Designing a minibinder against the ribonuclease P protein

The target is the ribonuclease P protein component from Actinomycetota.

Target sequence: MLPRNARLTSPEEFARATKSGLRYAGSSLVVYLYQSQTLEPARCGLIVSKSVGGSVVRHKIARLIRHALRDHLSQLPEGALLVVRALPTATTSEIRDELTKTLGKLIVKNLAKK

Starting binder: MSEEIIEFLETIVADELEYIVEQGLDIEEDFEKFLEEYLENNDVDPEEFRAIAREEYEDFLEELNQ

Co-folded model of the target and the binder:
Amino acid sequence: MLPRNARLTSPEEFARATKSGLRYAGSSLVVYLYQSQTLEPARCGLIVSKSVGGSVVRHKIARLIRHALRDHLSQLPEGALLVVRALPTATTSEIRDELTKTLGKLIVKNLAKK
Amino acid sequence: MSEEIIEFLETIVADELEYIVEQGLDIEEDFEKFLEEYLENNDVDPEEFRAIAREEYEDFLEELNQ
């Protein structure tokens, strides 16, 4: 579970990340990374579309993504807003590896964007 | 509200319900406190947000009974 101080809960910041951030679409998820110039800790939000499945399936996918994001918090620079969206193809067996791959690519791209 | 924002809000609400149970808090009292604080601190339509929250709350309770 993500610590409360690492959760992105603001609709305005969610929109900023998804509209203005760097985007990478994998086969089962889309990742957005917006880099602000603040010294605030990085924060992560997620969306699990209703097209992924019923409530039980969506909550299970969300738990897996939050656990995986916890492992990557230290890799995110200060001021980062990260949003992870699960696609209808998301499965419990592949989501962790896909997140690791997509996040790694976005972090490298973000560092190069100076 | 766009569908994307609705799905974001659904996820936020579901996450809080899970947190409340995990911490051994009062699901009815502490959930209502969360809704009030969220509406106070965020620019979302109160009626639409509470409708989303009610659906997620009902889904959450059904999940616990399975």

Every structure and outcome here is a computer prediction, and none is a laboratory measurement.

Step 1 mutates the binder's Thr11 to Ser and Asp15 to Glu, both in helix 1. Thr11 rests on target Leu46, and Asp15 forms salt bridges with target Arg7 and Arg66. Checked in silico, the pair looks like an upgrade and becomes the running best. Ser11 adds hydrogen bonds to the target's Leu46 backbone and Arg66. Glu15 keeps both bridges and, probably through its extra length, reaches the backbone of target Leu2. Either mutation could be responsible.

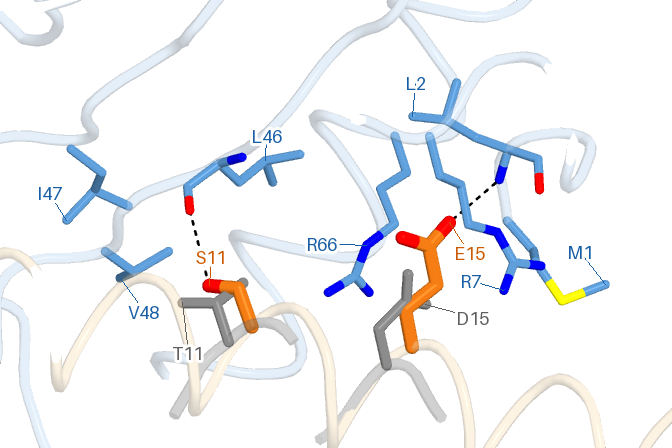
Asp15 to Glu and Thr11 to Ser near target Leu2, Arg7, Leu46 and Arg66, with old side chains gray, new ones orange and target residues blue. Here and below, any dashes link polar atoms that lie close in one sampled model; the text counts only contacts that most of the models share.

Step 2 changes Glu18 to Asn and Tyr19 to Gln in helix 1. Glu18 bridges to target Arg63 and Arg66, while Tyr19 lies against target Met1 and Arg4. The pair greatly weakens predicted binding and is dropped. Asn18 and Gln19 hydrogen-bond to target His59 and Arg7 respectively, but neutral amides probably cannot replace the lost charge pairing and aromatic packing.

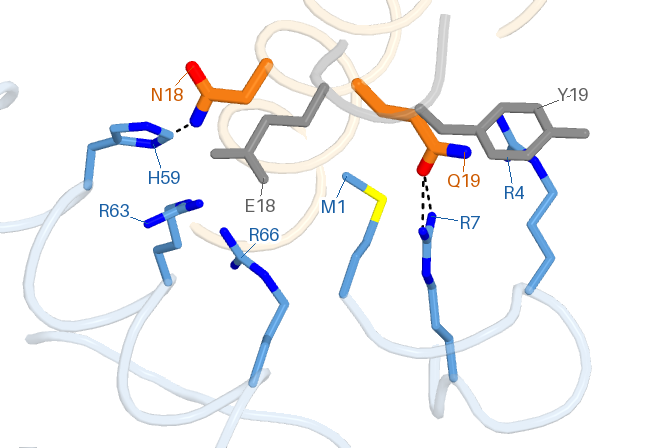
Glu18 to Asn and Tyr19 to Gln, with target Met1, Arg4, Arg7, His59, Arg63 and Arg66.

Step 3 changes Glu10 to Leu in helix 1 and Glu56 to Asn in helix 3. The first pairs with target Lys50, and the second hydrogen-bonds to target His59. Here predicted binding suffers badly, so neither is kept. Both new side chains only graze those partners, and either lost interaction might explain the drop.

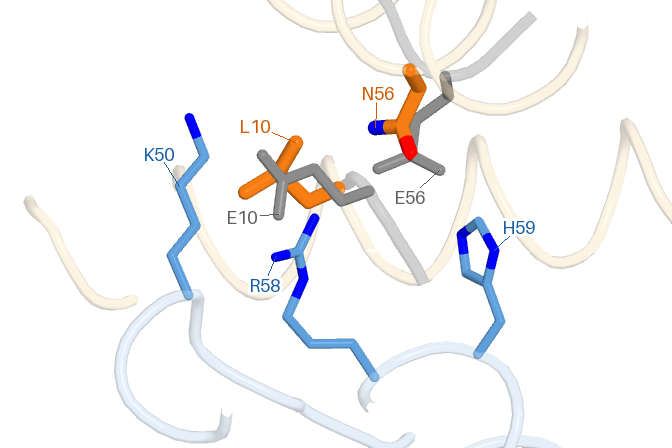
Glu10 to Leu and Glu56 to Asn, with target Lys50 and His59.

Step 4 tries Glu7 to Leu, also in helix 1, with Glu15 to Asp. Glu7 contacts target Ile47, Ser49 and Lys50, and Glu15 holds target Leu2, Arg7 and Arg66. On this prediction, binding would be about the same, and the running best stands. Both positions lose a hydrogen bond to the target backbone, but Leu7 still packs and Asp15 retains both salt bridges, which may suffice.

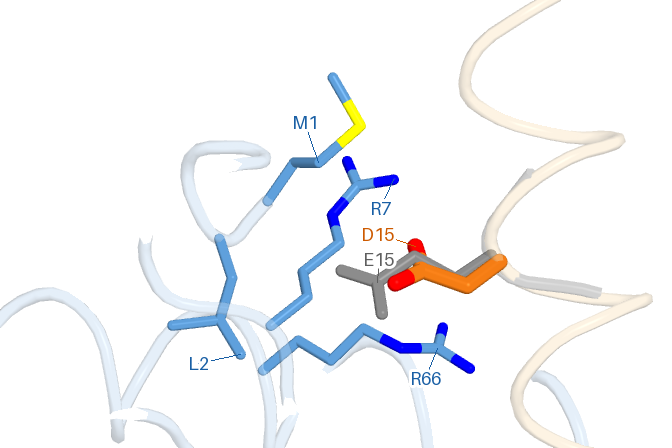
Glu15 to Asp, with target Leu2, Arg7 and Arg66.

Step 5 changes Glu10 to Gln and Glu15 to Tyr, at the positions bridging to target Lys50 and to target Arg7 and Arg66. The prediction places the pair level with the running best, which stays. The bridges disappear, but Tyr15 spreads across target Met1, Leu2, Arg4, Arg7 and Arg66 and keeps the Leu2 hydrogen bond. Broad packing may compensate for lost charge.

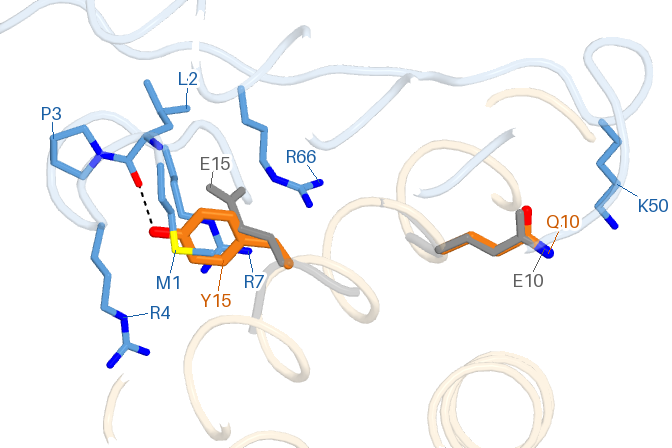
Glu15 to Tyr and Glu10 to Gln, with target Met1, Leu2, Arg4, Arg7, Lys50 and Arg66.

Step 6 changes Glu7 to Ser and Tyr19 to Asp. Glu7 lies along target Ile47, Ser49 and Lys50, and Tyr19 against target Met1 and Arg4. There is reason to expect stronger binding, and both mutations are carried forward. Ser7 makes only light contact, while Asp19 bridges to target Arg4 and Arg7. An acid plausibly suits this basic patch, although the two effects are not separated.

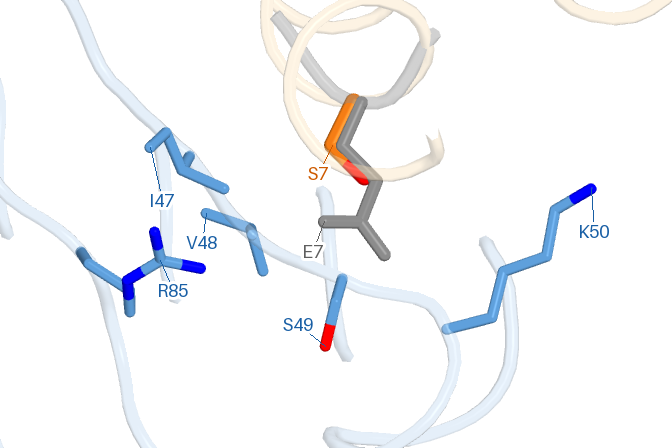
Glu7 to Ser, with target Ile47, Val48, Ser49 and Lys50.

Step 7 changes Phe8 to Pro and Glu15 to Lys. Phe8, in helix 1, covers target Leu8, Thr9, Ser10 and Phe14, while Glu15 pairs with target Arg7 and Arg66. In silico this looks like a severe downgrade, and it is discarded. The binder cannot be placed reliably, so explanations rest on general chemistry: proline disrupts helices, and lysine would repel the arginines.

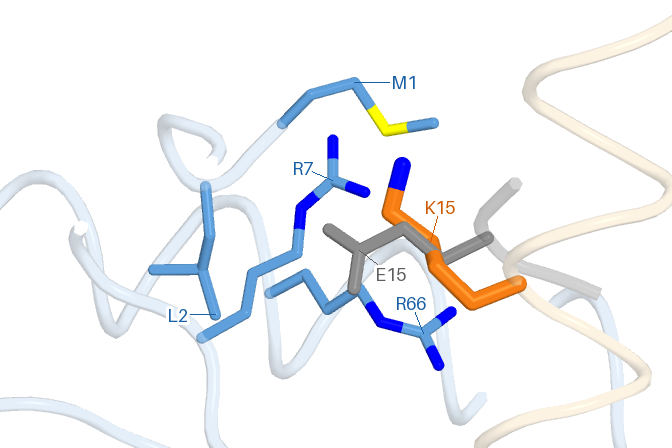
Glu15 to Lys, with target Leu2, Arg7 and Arg66.

Step 8 changes Phe8 to His, at that same patch, and Glu63 to Thr in helix 3, where Glu63 touches target Val56 and hydrogen-bonds to target His59. The pair sharply weakens modelled binding and is set aside. His8 keeps only target Leu8 and Phe14, and Thr63 loses the hydrogen bond. A smaller, more polar ring probably covers the patch poorly, though both mutations may contribute.

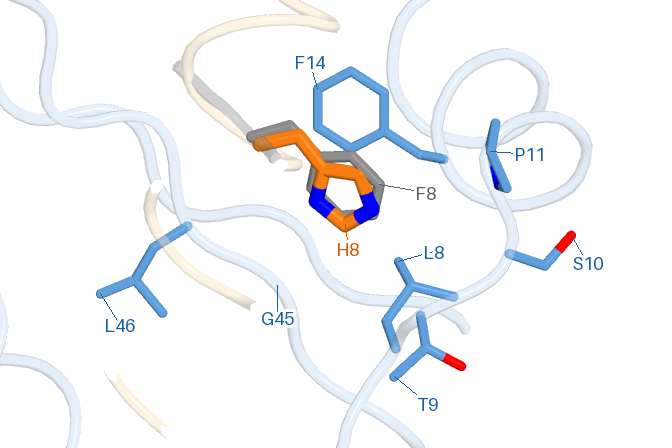
Phe8 to His, with target Leu8, Thr9, Ser10 and Phe14.

Step 9 returns Glu15 to Asp and Asp19 to Tyr. Both acids touch target Met1 and bridge to target Arg7; Glu15 also binds target Leu2 and Arg66, and Asp19 target Arg4. Predicted binding suffers heavily, and the reversions are dropped. Asp15 keeps its bridges but loses Met1 and Leu2, while Tyr19 merely leans on Arg4. Since Asp15 was tolerated in step 4, the lost charge at 19 is the likelier cause.

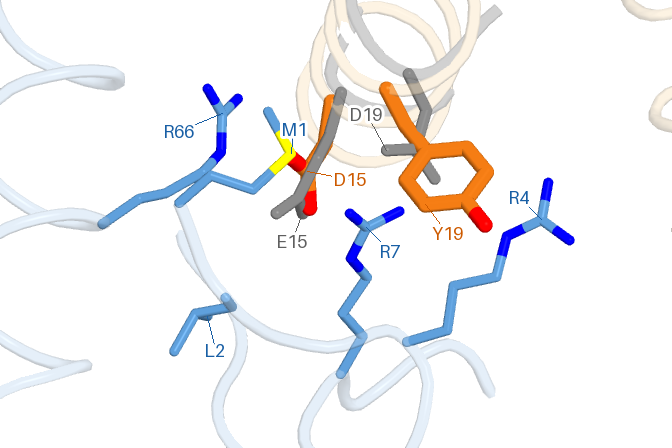
Glu15 to Asp and Asp19 to Tyr, with target Met1, Leu2, Arg4, Arg7 and Arg66.

Step 10 combines Glu15 to Asp, at the same arginine site, with Glu18 to Arg. Glu18 touches target Met1 and bridges to target Arg63. On this prediction, binding would be much weaker, so the running best remains. Asp15 holds only target Arg66, and Arg18 brings positive charge close to target Arg63 and Arg66, making repulsion a likely contributor.

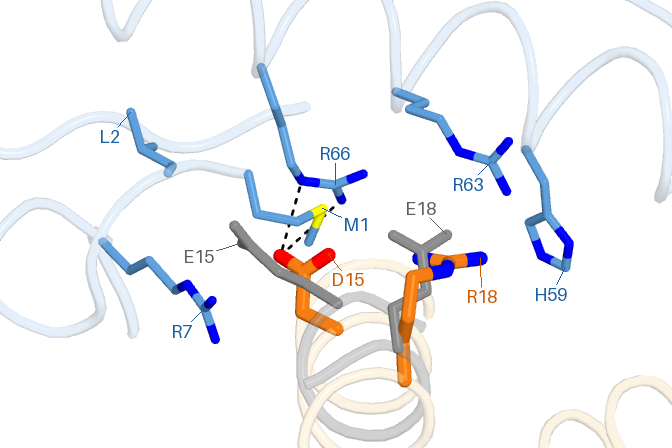
Glu15 to Asp and Glu18 to Arg, with target Arg7, Arg63 and Arg66.

Step 11 changes Glu10 to Ile and Glu22 to Asp in helix 1, where they meet target Lys50 and Met1 respectively. The model puts this variant level with the running best, and it is not adopted. Asp22 still touches Met1, while Ile10 has no lasting partner. The Lys50 bridge again seems dispensable, which shifts suspicion for step 3 toward Asn56.

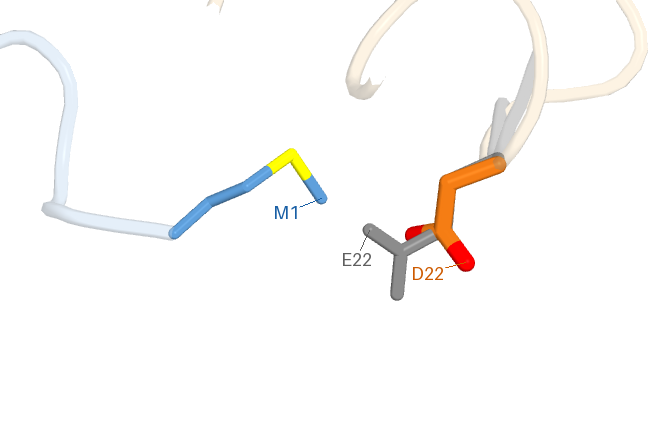
Glu22 to Asp, with target Met1.

Step 12 changes Glu4 to Asp. Near the start of helix 1, Glu4 rests on target Phe14 and bridges to target Arg85. There is reason to expect stronger binding, and this becomes the running best. Asp4 keeps both contacts and adds target Ile47. The gain belongs to this mutation alone, perhaps because the shorter acid fits more snugly.

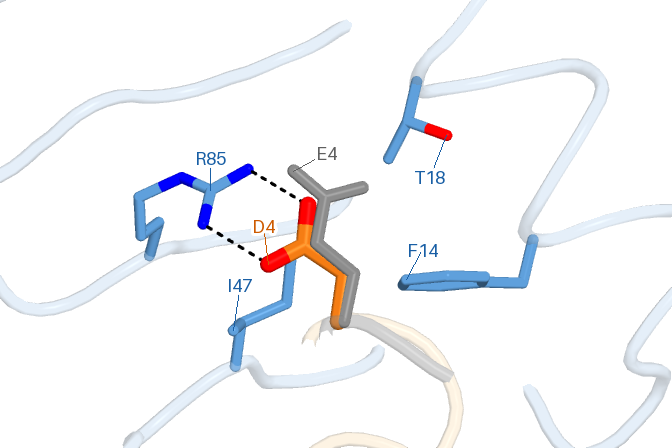
Glu4 to Asp, with target Phe14, Ile47 and Arg85.

Step 13 changes Ser11 to Asn, where the serine now only brushes target Leu46 and Arg66. Checked in silico, it looks like a downgrade, and Ser11 stays. Asn11 packs against Leu46, but binder Glu22 loses target Met1 and binder Glu55 loses its bridge to target Lys50. The larger side chain may shift the binder's seating.

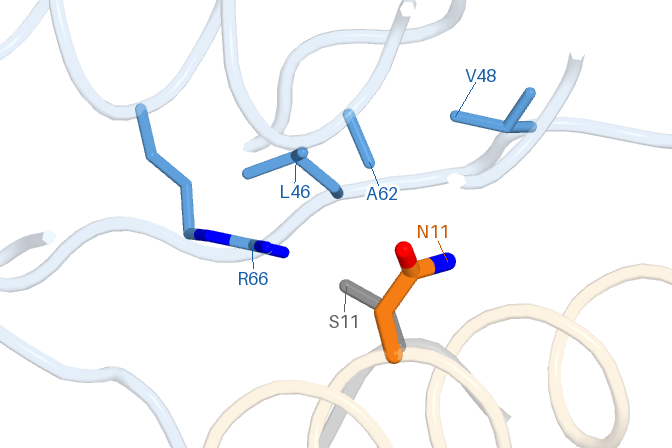
Ser11 to Asn, with target Leu46 and Arg66.

Step 14 changes Glu16 to Asn in helix 1 and Tyr38 to Ile in helix 2. Glu16 bridges to target Arg4, while Tyr38 rests on target Thr9 and hydrogen-bonds to its backbone. The pair weakens predicted binding and is dropped. Asn16 has no stable contact and Ile38 scarcely reaches Thr9, so the missing charge, the missing hydroxyl or both may matter.

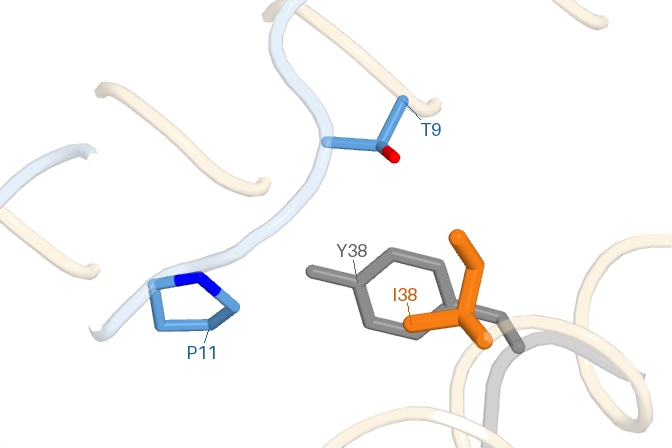
Tyr38 to Ile, with target Thr9 and Pro11.

Step 15 changes Glu16 to Tyr, again at the partner of target Arg4, and Asn42 to His, in a loop touching target Pro11. Modelled binding suffers, and neither is kept. His42 adds contact with target Ser10, but Tyr16 finds no steady partner. The lost Arg4 bridge, shared with step 14, is a plausible cause.

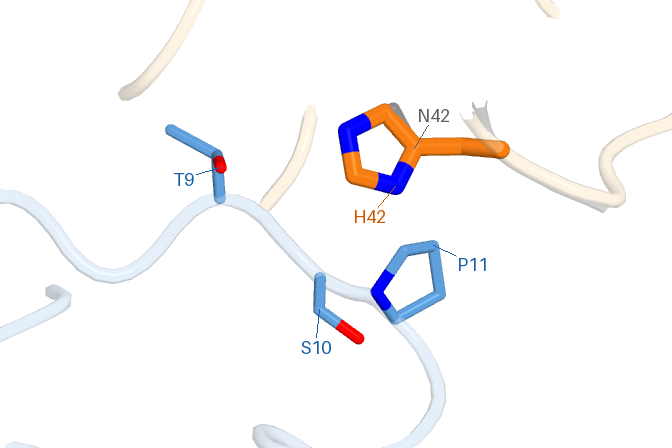
Asn42 to His, with target Ser10 and Pro11.

Step 16 changes Phe8 to Met and Asp59 to Asn. Phe8 covers target Leu8, Thr9, Ser10 and Phe14, and Asp59, in helix 3, touches target Ser55. On this prediction, binding would be weaker, so both are discarded. Asn59 keeps its contact, whereas Met8 touches only target Pro11 and Phe14. A flexible chain probably substitutes poorly for the broad ring.

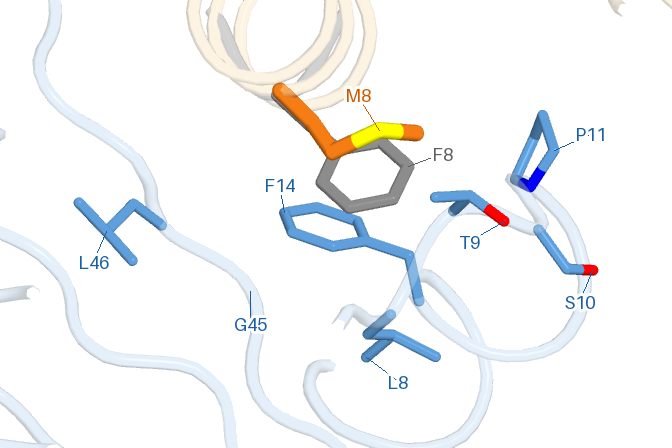
Phe8 to Met, with target Leu8, Thr9, Ser10, Pro11 and Phe14.

Step 17 changes Ser7 to Ala and Glu18 to Pro. Ser7 touches target Ile47, while Glu18 contacts target Met1 and bridges to target Arg63 and Arg66. The prediction places the pair below the running best, which stands. Ala7 adds target Ser49, but Pro18 loses both bridges and may bend the helix, making it the likelier cause.

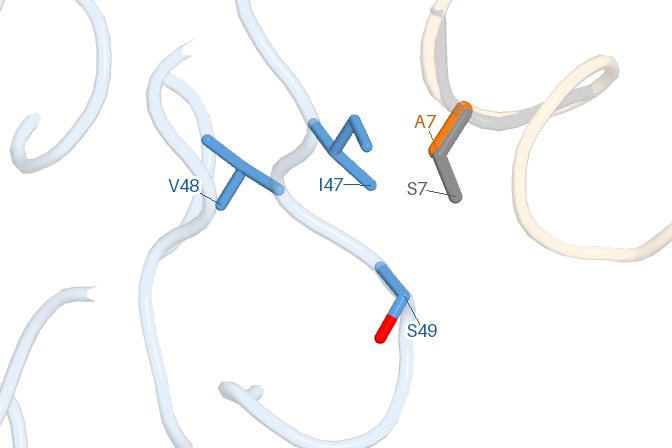
Ser7 to Ala, with target Ile47 and Ser49.

Step 18 changes Glu15 to Pro and Glu56 to Gln. Glu15 engages target Met1, Leu2, Arg7 and Arg66, and Glu56 hydrogen-bonds to target His59. There is reason to expect weaker binding, and neither is retained. Gln56 preserves its bond, while Pro15 touches only Arg66, so the proline probably accounts for the loss.

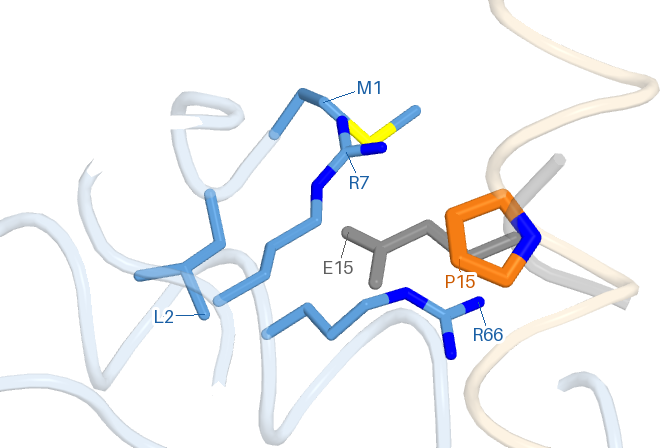
Glu15 to Pro, with target Met1, Leu2, Arg7 and Arg66.

Step 19 changes Ile5 to Leu and Ala14 to Phe in helix 1. Ile5 rests on target Pro11 and Phe14, and Ala14 hardly reaches target His59. In silico the pair looks like an upgrade, and both are kept. Leu5 has the same partners, while the binder's new Phe14 lies against target His59, Ala62 and Arg63. Filling that space is the likely benefit, though Leu5 may contribute.

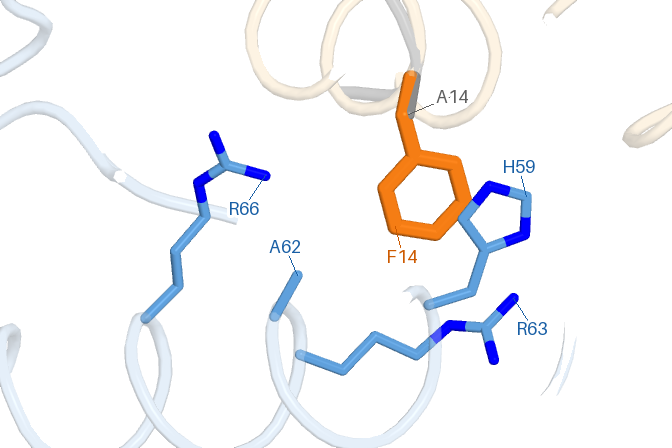
Ala14 to Phe, with target His59, Ala62 and Arg63.

The best design overall combines steps 1, 6, 12 and 19. It has a confidently modelled interface and is predicted to bind far better than the starting binder.

Final binder: MSEDLISFLESIVFEELEDIVEQGLDIEEDFEKFLEEYLENNDVDPEEFRAIAREEYEDFLEELNQ

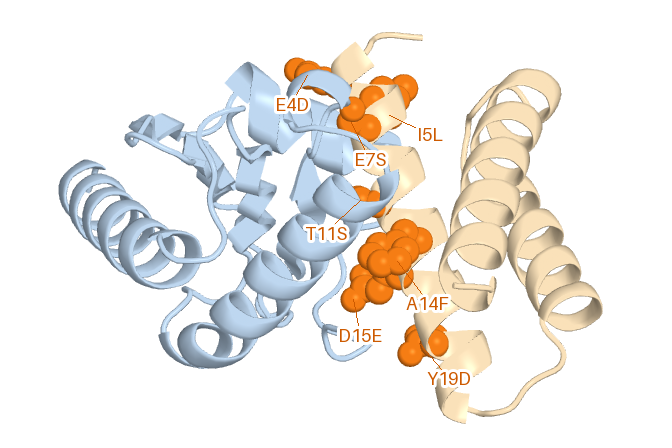
The final complex, with the target pale blue, the binder pale orange and side chains that differ from the start as orange spheres.

The predictions favor a binder whose first helix presents acids to the target's arginines: Asp4 to target Arg85, Glu15 to Arg7 and Arg66, Glu16 to Arg4, Glu18 to Arg63, and Asp19 to Arg4 and Arg7. They also favor binder Phe8 over target Leu8 to Ser10 and Phe14, a second phenylalanine at binder position 14 against target His59, Ala62 and Arg63, and a small serine at 11. Binder Tyr38, Glu56 and Glu63 appear to lend support through hydrogen bonds to target Thr9 and His59, while binder positions 7 and 10 seem tolerant.

Most mutations come in pairs, so individual preferences are largely inferred. With that caution, the predictions disfavor positive charge at binder positions 15 and 18, proline within helix 1, asparagine at 11, replacing Phe8, and removing the acids at 16, 18 or 19.